# Study Guide: A Nanobody on a Greasy Helical Patch

How does a binder hold a surface that is mostly greasy but edged with polar and charged groups? The target is a dehydrogenase from Clostridiales Family XVII. Incertae Sedis, and the sequence here may be only one domain of it. At the site, Phe20, Leu24, Leu61, Leu65, Pro66, Pro68 and Val69 offer oily surface. Gln21, Gln64 and Ser106 offer hydrogen bonds, while Glu105 and Arg113 bring opposite charges to the edge. A binder has to cover the oily part snugly without stranding charge there, and still satisfy the rim.

The binder is a nanobody, numbered sequentially along the chain shown. Its three variable loops are CDR1, CDR2 and CDR3. Every structure here is modelled, and every effect on binding is a computed interface score, not a laboratory result.

Target sequence: MIAIARLADEARAEQMGQLFQTLLGLPPEQQREQMQALIGQMAEQATDAEYLALCRTNMTLAAQLPEPVLQGFLDLRRQAVAALPAAWQERDQRLLMEAFRTLPESVQAPIGRVMGL

Starting binder sequence: QVQLVESGGGLVQAGGSLRLSCAASGRLSGILYTGWFRQAPGKEREIVGAILIRINFNYYADSVRGRVTISRDYAQNTVYLQMNSLKPEDTAVYYCAARIEEDDDDSGDFTYSIYWGQGTQVTVSS

Each step tests one or more changes on the best design so far, the incumbent. A variant replaces the incumbent only if it is predicted to bind better.

## 1. Position 33, CDR1

Q: In the starting design, binder Tyr33 lies against target Leu65 and Pro66. Suppose someone swapped in p.Tyr33Trp. Would that be an upgrade for binding?

A: Yes, a predicted upgrade, and the variant becomes the incumbent. Trp33 touches the same two residues, and binder Arg54 gains a hydrogen bond to target Gln64. Tryptophan's larger aromatic surface probably suits this leucine and proline.

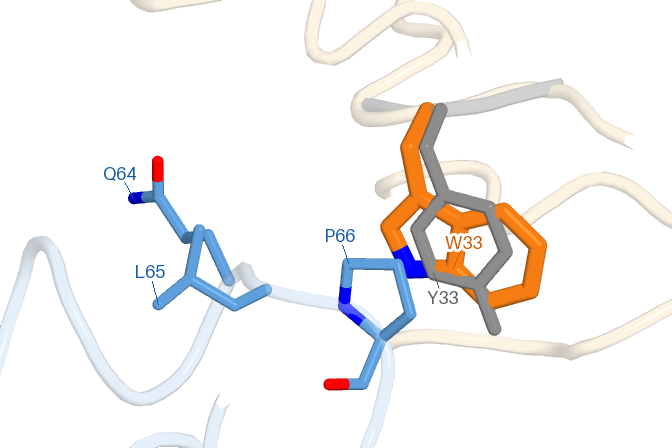
Close-up of p.Tyr33Trp near target Gln64, Leu65 and Pro66, with the old side chain in gray, the new one in orange and the target's residues in blue. Throughout, dashed lines are the polar contacts of just the one model drawn; the text follows the consensus of the predictions, so the two can differ.

## 2. Positions 52, 57 and 99, CDR2 and CDR3

Q: Binder Leu52 rests on target Pro66, Phe57 covers Gln21, Leu24 and Gly25, and Arg99 sits near Arg113, a like charge. How does the combination of p.Leu52Arg, p.Phe57Leu and p.Arg99Lys look for binding?

A: Poor; predicted binding deteriorates severely, and the incumbent stays. The model no longer settles on a dependable placement, so there are no new contacts to read. A charged arginine facing Pro66 is one plausible problem, but three changes came together and the blame can't be divided.

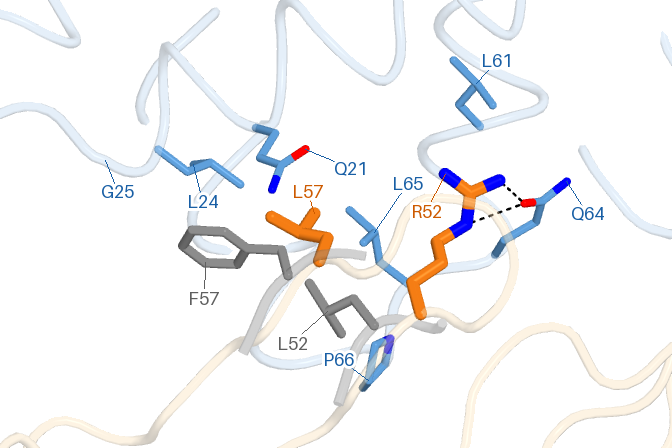
Close-up of p.Phe57Leu and p.Leu52Arg, with target residues including Gln21, Leu24, Leu65 and Pro66.

## 3. Position 110, CDR3

Q: Binder Phe110 only grazes target Ser106. I hope you don't mind my asking, but does p.Phe110Tyr reduce how well the binder holds onto the target?

A: No, the predicted hold is essentially unaffected, and the incumbent stays. Tyr110 grazes Ser106 just as lightly. The added hydroxyl finds no new partner in the model, which probably explains the flat result.

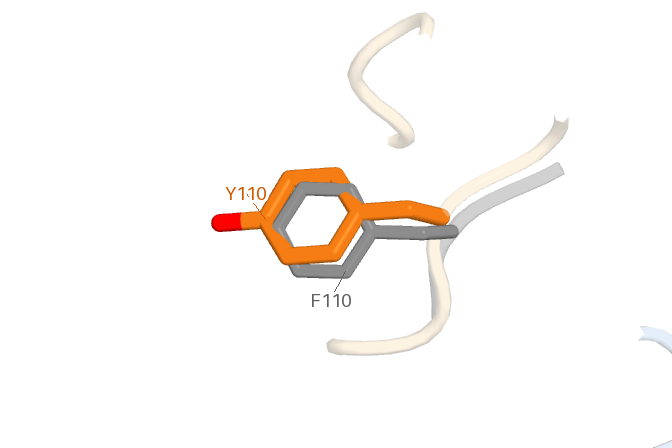
Close-up of p.Phe110Tyr, where no target residue is close enough to be drawn.

## 4. Positions 52, 54 and 99, CDR2 and CDR3

Q: Binder Leu52 rests on target Pro66. Arg54 lies on Leu61 and hydrogen-bonds to Gln64, and Arg99 is still close to the like-charged Arg113. Label the variant with p.Leu52Ile, p.Arg54Val and p.Arg99Glu as gain, loss, or neutral with respect to binding.

A: Gain, by prediction, and all three changes join the incumbent. Ile52 now meets both Leu65 and Pro66, and Val54 lies on Gln64. Glu99 has no lasting contact. There are costs too: Trp33 gives up Leu65, and Asp109 gives up Pro104. Removing the like charge near Arg113 may help, but nothing here separates the three changes.

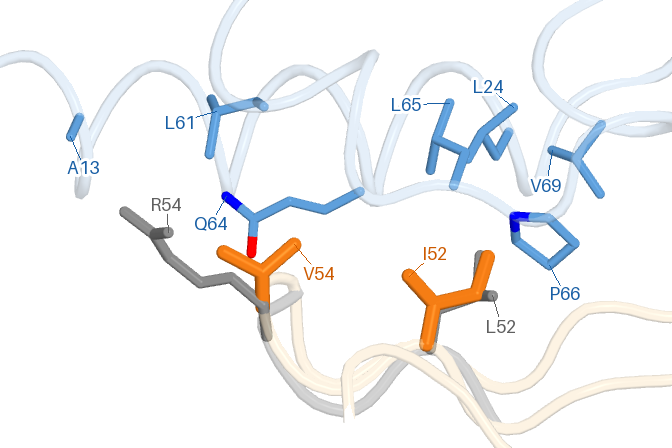
Close-up of p.Leu52Ile and p.Arg54Val, with target residues including Leu61, Gln64, Leu65 and Pro66.

## 5. Position 33 again, CDR1

Q: Binder Trp33 now rests on target Pro66. Does p.Trp33Val give this binder better affinity for the target than the incumbent has?

A: No, much poorer predicted affinity, and the incumbent stays. The modelled complex loses any reliable arrangement, so Val33 can't be assigned contacts. Valine is small and has no aromatic ring, so it probably leaves much of the proline surface uncovered.

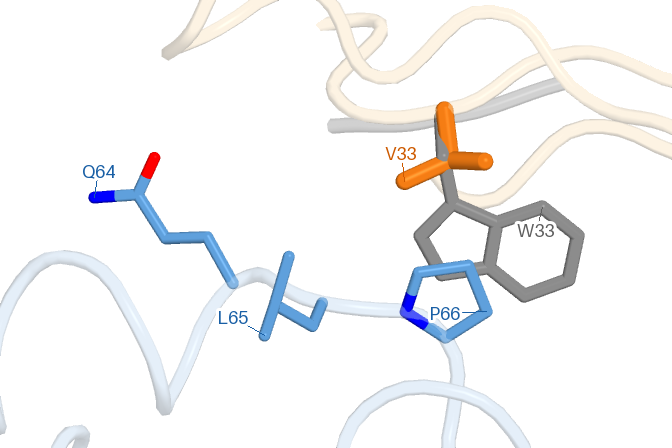
Close-up of p.Trp33Val near target Gln64, Leu65 and Pro66.

## 6. Positions 57 and 112, CDR2 and CDR3

Q: Binder Phe57 covers target Gln21, Leu24 and Gly25, while Tyr112 has only a light touch on Ser106. Is the variant with p.Phe57Tyr and p.Tyr112Phe predicted to bind the target more strongly?

A: No, it appears comparable, and the incumbent stays. Tyr57 keeps all three contacts and adds a hydrogen bond to the backbone of Leu24, and Phe112 sits more firmly on Ser106. On paper both look helpful, so the contacts don't explain why the prediction stays level.

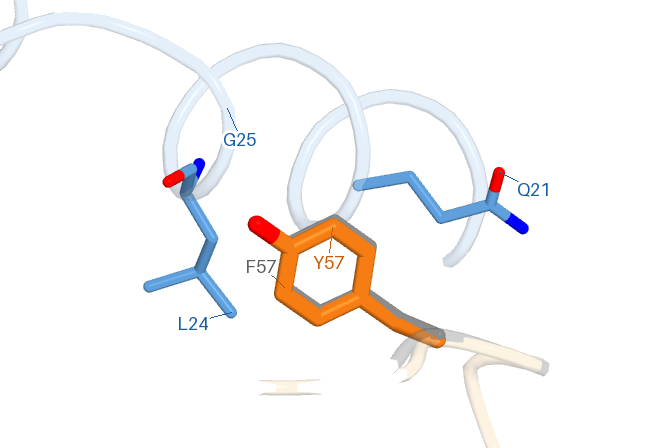
Close-up of p.Phe57Tyr near target Gln21, Leu24 and Gly25.

## 7. Positions 52 and 109, CDR2 and CDR3

Q: Binder Ile52 nestles against target Leu65 and Pro66, and Asp109 brushes Pro104, Glu105 and Ser106. Suppose someone swapped in p.Ile52Phe and p.Asp109Leu together. Would that be an upgrade for binding?

A: No, a steep predicted downgrade, and the incumbent stays. The prediction offers no trustworthy pose, so neither new side chain has contacts to discuss. Phenylalanine may be too bulky for position 52, though this pair alone can't show which change matters.

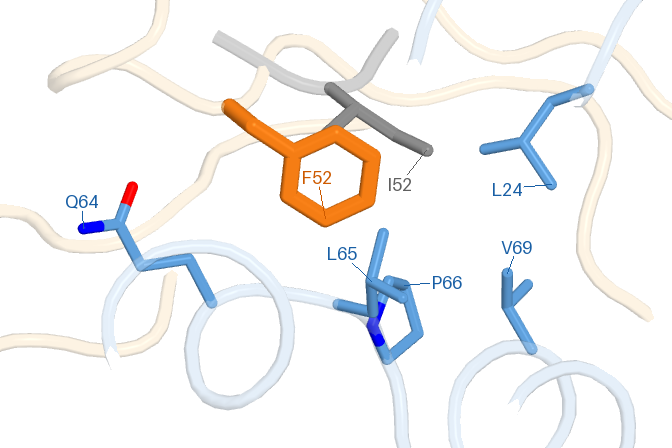
Close-up of p.Ile52Phe, with target residues including Leu24, Gln64, Leu65 and Pro66.

## 8. Position 52 alone, CDR2

Q: Binder Ile52 still touches target Leu65 and Pro66. How does p.Ile52Trp look for binding?

A: Poor; predicted binding deteriorates greatly, and the incumbent stays. Once more the model can't place the binder with confidence. This time position 52 is the only one altered, so the loss belongs to it. Tryptophan is far larger than isoleucine, and the likely reason is a lack of room.

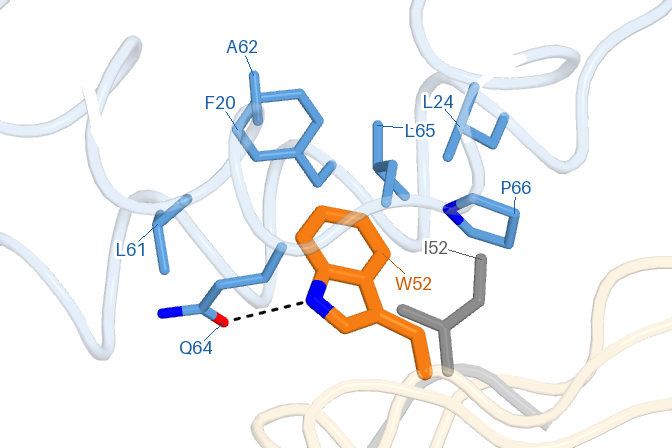
Close-up of p.Ile52Trp, with target residues including Leu61, Gln64, Leu65 and Pro66.

## 9. Positions 57 and 109, CDR2 and CDR3

Q: Binder Phe57 covers target Gln21, Leu24 and Gly25, and Asp109 lightly meets Pro104, Glu105 and Ser106. I hope you don't mind my asking, but does pairing p.Phe57Tyr with p.Asp109Arg reduce how well the binder holds onto the target?

A: No, the hold is predicted to be about the same, and the incumbent stays. Tyr57 keeps Gln21 and Leu24, loses Gly25, and hydrogen-bonds to the backbone of Leu24. Arg109 makes no steady contact, while the binder's Tyr112 presses more firmly on Ser106. These small gains and losses may simply offset one another.

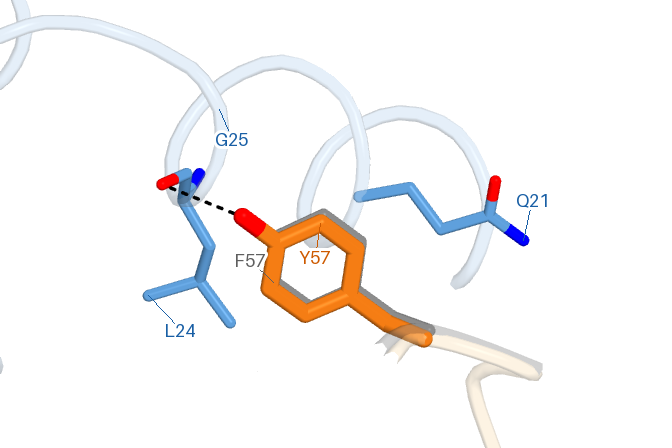
Close-up of p.Phe57Tyr with target Gln21, Leu24 and Gly25 drawn.

## 10. Position 59, CDR2

Q: Binder Tyr59 lies on target Val69. Label the p.Tyr59Leu variant as gain, loss, or neutral with respect to binding.

A: Loss, and a large one by prediction; the incumbent stays. Leu59 touches both Leu24 and Val69, but the framework residue Ile47 loses its contact with Pro68. Leucine is greasy enough for the site, so the missing aromatic ring is the likelier reason.

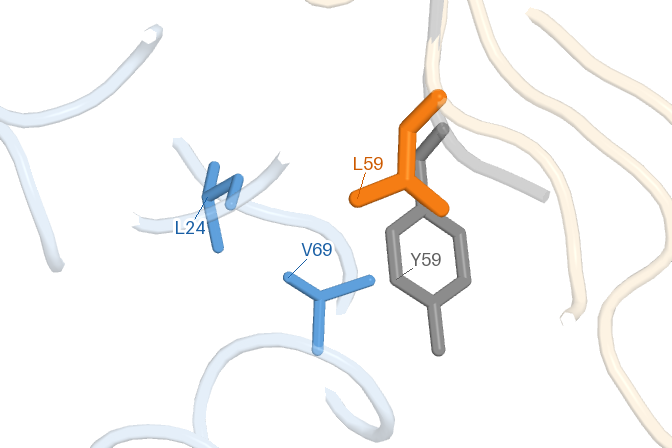
Close-up of p.Tyr59Leu near target Leu24 and Val69.

## 11. Positions 55, 57 and 59, CDR2

Q: Binder Ile55 sits on target Gly17 and Phe20, and its backbone hydrogen-bonds to Gln21. Phe57 covers Gln21, Leu24 and Gly25, and Tyr59 lies on Val69. Does the trio p.Ile55Ala, p.Phe57Leu and p.Tyr59Phe give this binder better affinity for the target than the incumbent has?

A: No, far poorer predicted affinity, and the incumbent stays. Ala55 merely skims Gly17, Phe20 and Gln21, Leu57 loses Gly25, and Phe59 keeps Val69. Alanine and leucine offer less greasy or aromatic surface than the residues they replace, which probably hurts, but the shares of the loss are unknown.

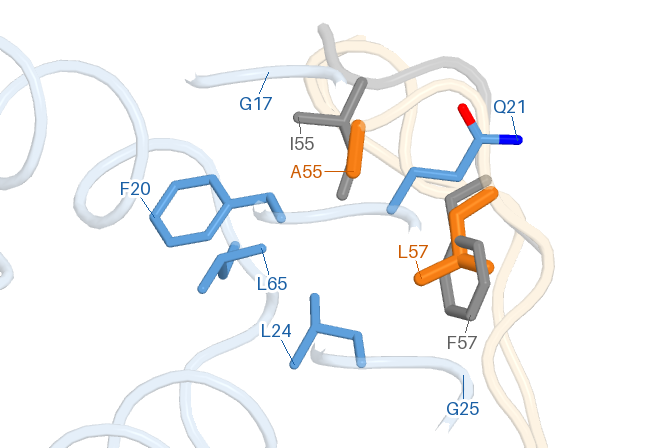
Close-up of p.Ile55Ala and p.Phe57Leu, with target residues including Gly17, Phe20, Gln21 and Leu24.

## 12. Positions 109 and 110, CDR3

Q: Binder Asp109 brushes target Pro104, Glu105 and Ser106, and Phe110 grazes Ser106. Is the variant with p.Asp109Arg and p.Phe110Gln predicted to bind the target more strongly?

A: No, it appears comparable, and the incumbent stays. Arg109 forms a salt bridge with Glu105, as opposite charges can, while Gln110 still grazes Ser106. Why the new salt bridge brings no predicted benefit isn't clear from the contacts.

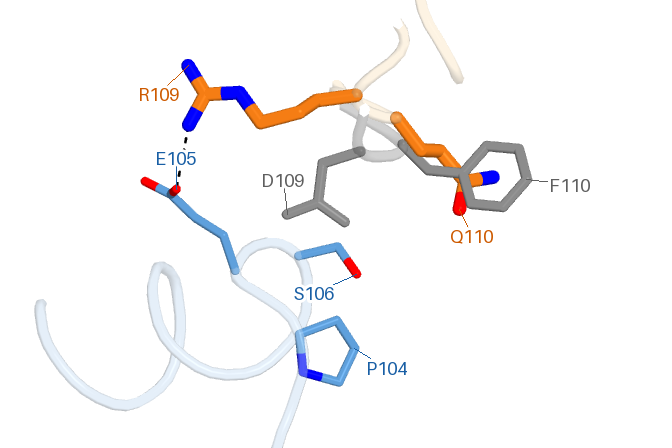
Close-up of p.Asp109Arg and p.Phe110Gln near target Pro104, Glu105 and Ser106.

## 13. Position 57 alone, CDR2

Q: Binder Phe57 covers target Gln21, Leu24 and Gly25. Suppose someone swapped in p.Phe57Trp. Would that be an upgrade for binding?

A: No, a predicted downgrade, and the incumbent stays. Trp57 keeps Gln21 and Leu24 but loses Gly25. Tryptophan's extra bulk probably fits less well here.

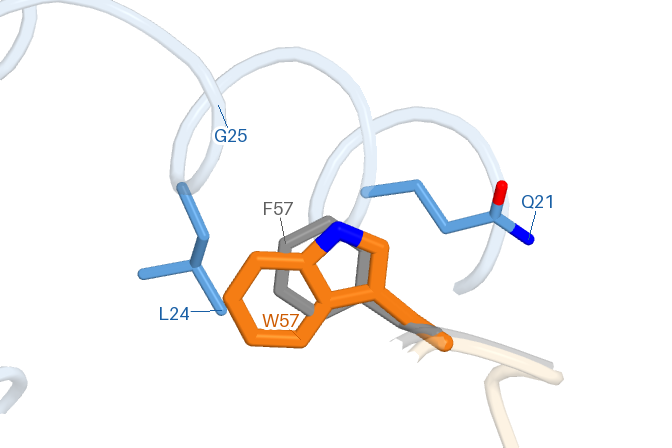
Close-up of p.Phe57Trp near target Gln21, Leu24 and Gly25.

## 14. Position 112, CDR3

Q: Binder Tyr112 makes only slight contact with target Ser106. How does p.Tyr112His look for binding?

A: Promising: predicted binding improves, and His112 enters the incumbent. The histidine sits more squarely on Ser106. A smaller, polar ring may suit this serine better than tyrosine does.

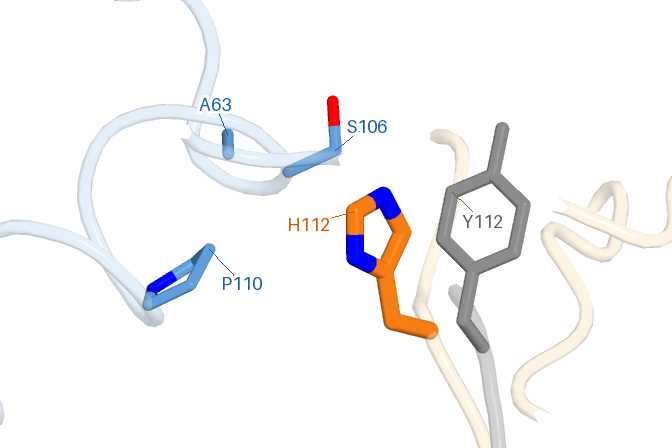
Close-up of p.Tyr112His near target Ala63, Ser106 and Pro110.

## 15. Positions 55, 109 and 112, CDR2 and CDR3

Q: Binder Ile55 sits on target Gly17 and Phe20, with its backbone hydrogen-bonded to Gln21. Asp109 has no steady contact now, and His112 rests on Ser106. I hope you don't mind my asking, but does combining p.Ile55Leu, p.Asp109Tyr and p.His112Tyr reduce how well the binder holds onto the target?

A: Yes, the predicted hold is reduced, and by a wide margin; the incumbent stays. Leu55 preserves every contact of Ile55, and Tyr109 just reaches Glu105. Tyr112, however, has no steady contact, and the backbone of Asn56 loses its hydrogen bond to Gln21. Losing the histidine probably contributes, but the three changes aren't separated.

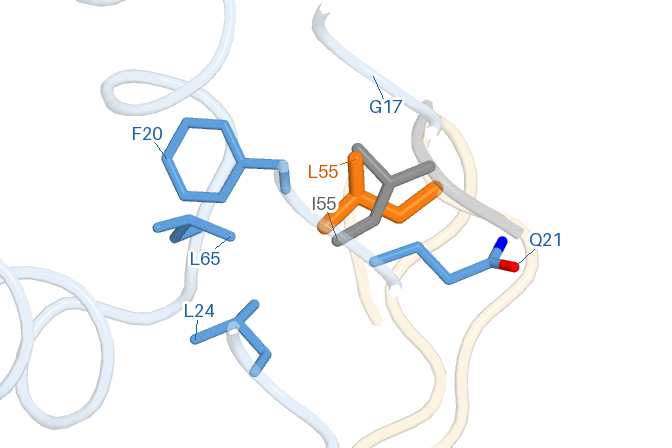
Close-up of p.Ile55Leu, with target residues including Gly17, Phe20, Gln21 and Leu24.

## 16. Positions 56 and 111, CDR2 and CDR3

Q: The backbone of binder Asn56 hydrogen-bonds to target Gln21, while Thr111 has no steady contact. Label the variant with p.Asn56Lys and p.Thr111Ile as gain, loss, or neutral with respect to binding.

A: Gain, by prediction, and both changes join the incumbent. Lys56 keeps the backbone hydrogen bond, and Ile111 lightly touches Ser106. Nearby, His112 now contacts Ala63 and hydrogen-bonds to its backbone. That new anchor may account for the improvement, though which change brings it about is unresolved.

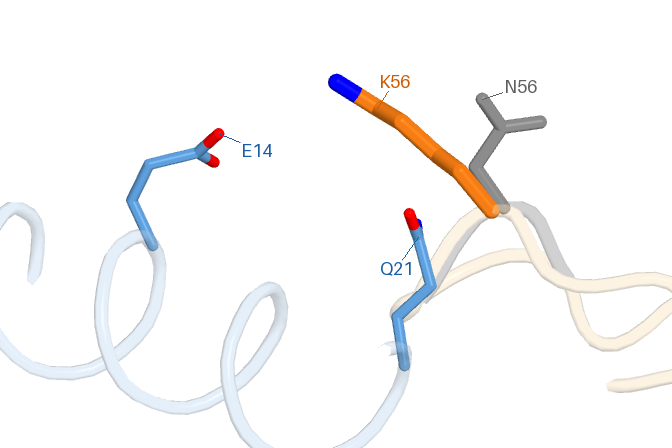
Close-up of p.Asn56Lys near target Glu14 and Gln21.

## 17. Position 59 again, CDR2

Q: Binder Tyr59 lies on target Val69. Does p.Tyr59Asp give this binder better affinity for the target than the incumbent has?

A: No, poorer predicted affinity, and the incumbent stays. Asp59 makes only faint contact with Leu24 and Val69. A negative charge is a poor match for two greasy side chains, which is the likely reason.

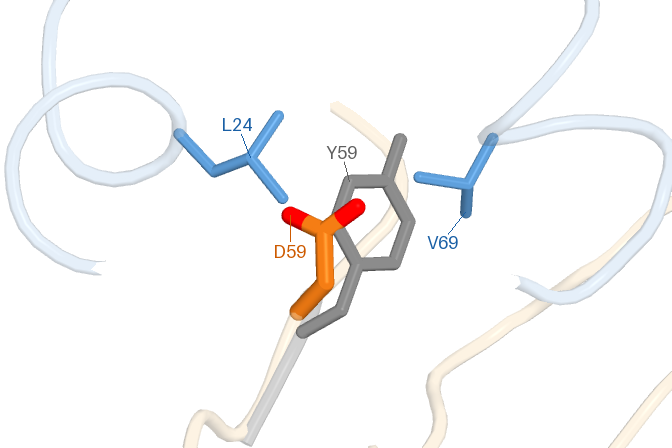
Close-up of p.Tyr59Asp near target Leu24 and Val69.

## The best design

The overall best is the incumbent from step 16. It carries p.Tyr33Trp, p.Leu52Ile, p.Arg54Val, p.Asn56Lys, p.Arg99Glu, p.Thr111Ile and p.Tyr112His, and it is predicted to bind far better than the starting design.

Final binder sequence: QVQLVESGGGLVQAGGSLRLSCAASGRLSGILWTGWFRQAPGKEREIVGAIIIVIKFNYYADSVRGRVTISRDYAQNTVYLQMNSLKPEDTAVYYCAAEIEEDDDDSGDFIHSIYWGQGTQVTVSS

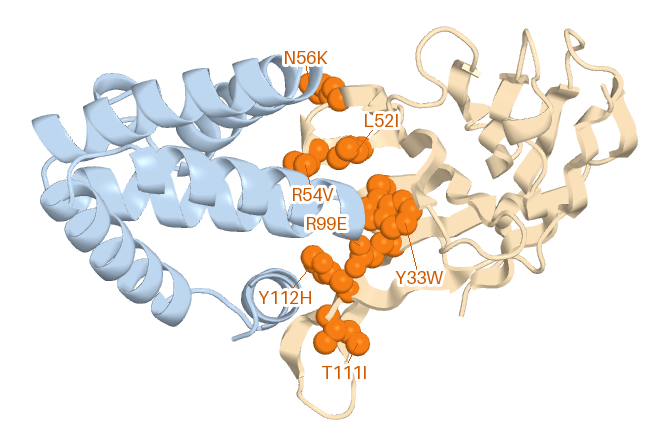
The whole final complex, with the target in pale blue, the binder in pale orange and the side chains that differ from the start as orange spheres.

## What this target wants from a binder

The predictions favor a greasy, well-fitted centre built mainly from CDR1 and CDR2. Position 33 wants a large aromatic over target Leu65 and Pro66: tryptophan is favored over tyrosine, and valine fares very badly. Position 52, facing the same two residues, wants a mid-sized aliphatic side chain. Isoleucine sits in the best design, tryptophan fails on its own, and phenylalanine and arginine appear only in failing combinations.

Position 57 wants a phenylalanine-sized aromatic against Gln21, Leu24 and Gly25. Tyrosine is tolerated in two pairings, tryptophan is worse, and leucine appears only in losing groups. Position 59 favors tyrosine on Val69 over leucine or aspartate; phenylalanine there was never tested alone. Isoleucine at 55 looks worth keeping, though its replacements were tried only in company.

At the rim, histidine at 112 is favored beside Ala63 and Ser106. Positions 109 and 110 seem more forgiving: arginine at 109 is neutral in two pairings, and tyrosine at 110 is neutral alone. The benefits of valine at 54, lysine at 56, glutamate at 99 and isoleucine at 111 are seen only in groups, so their individual worth stays open.

What to avoid, then, is charge over the greasy centre, excess bulk at 52 and 57, and loss of the aromatic rings at 33 and 59. An added contact is no guarantee either: the salt bridge from Arg109 to Glu105 and the hydrogen bond from Tyr57 to Leu24 both left the prediction level.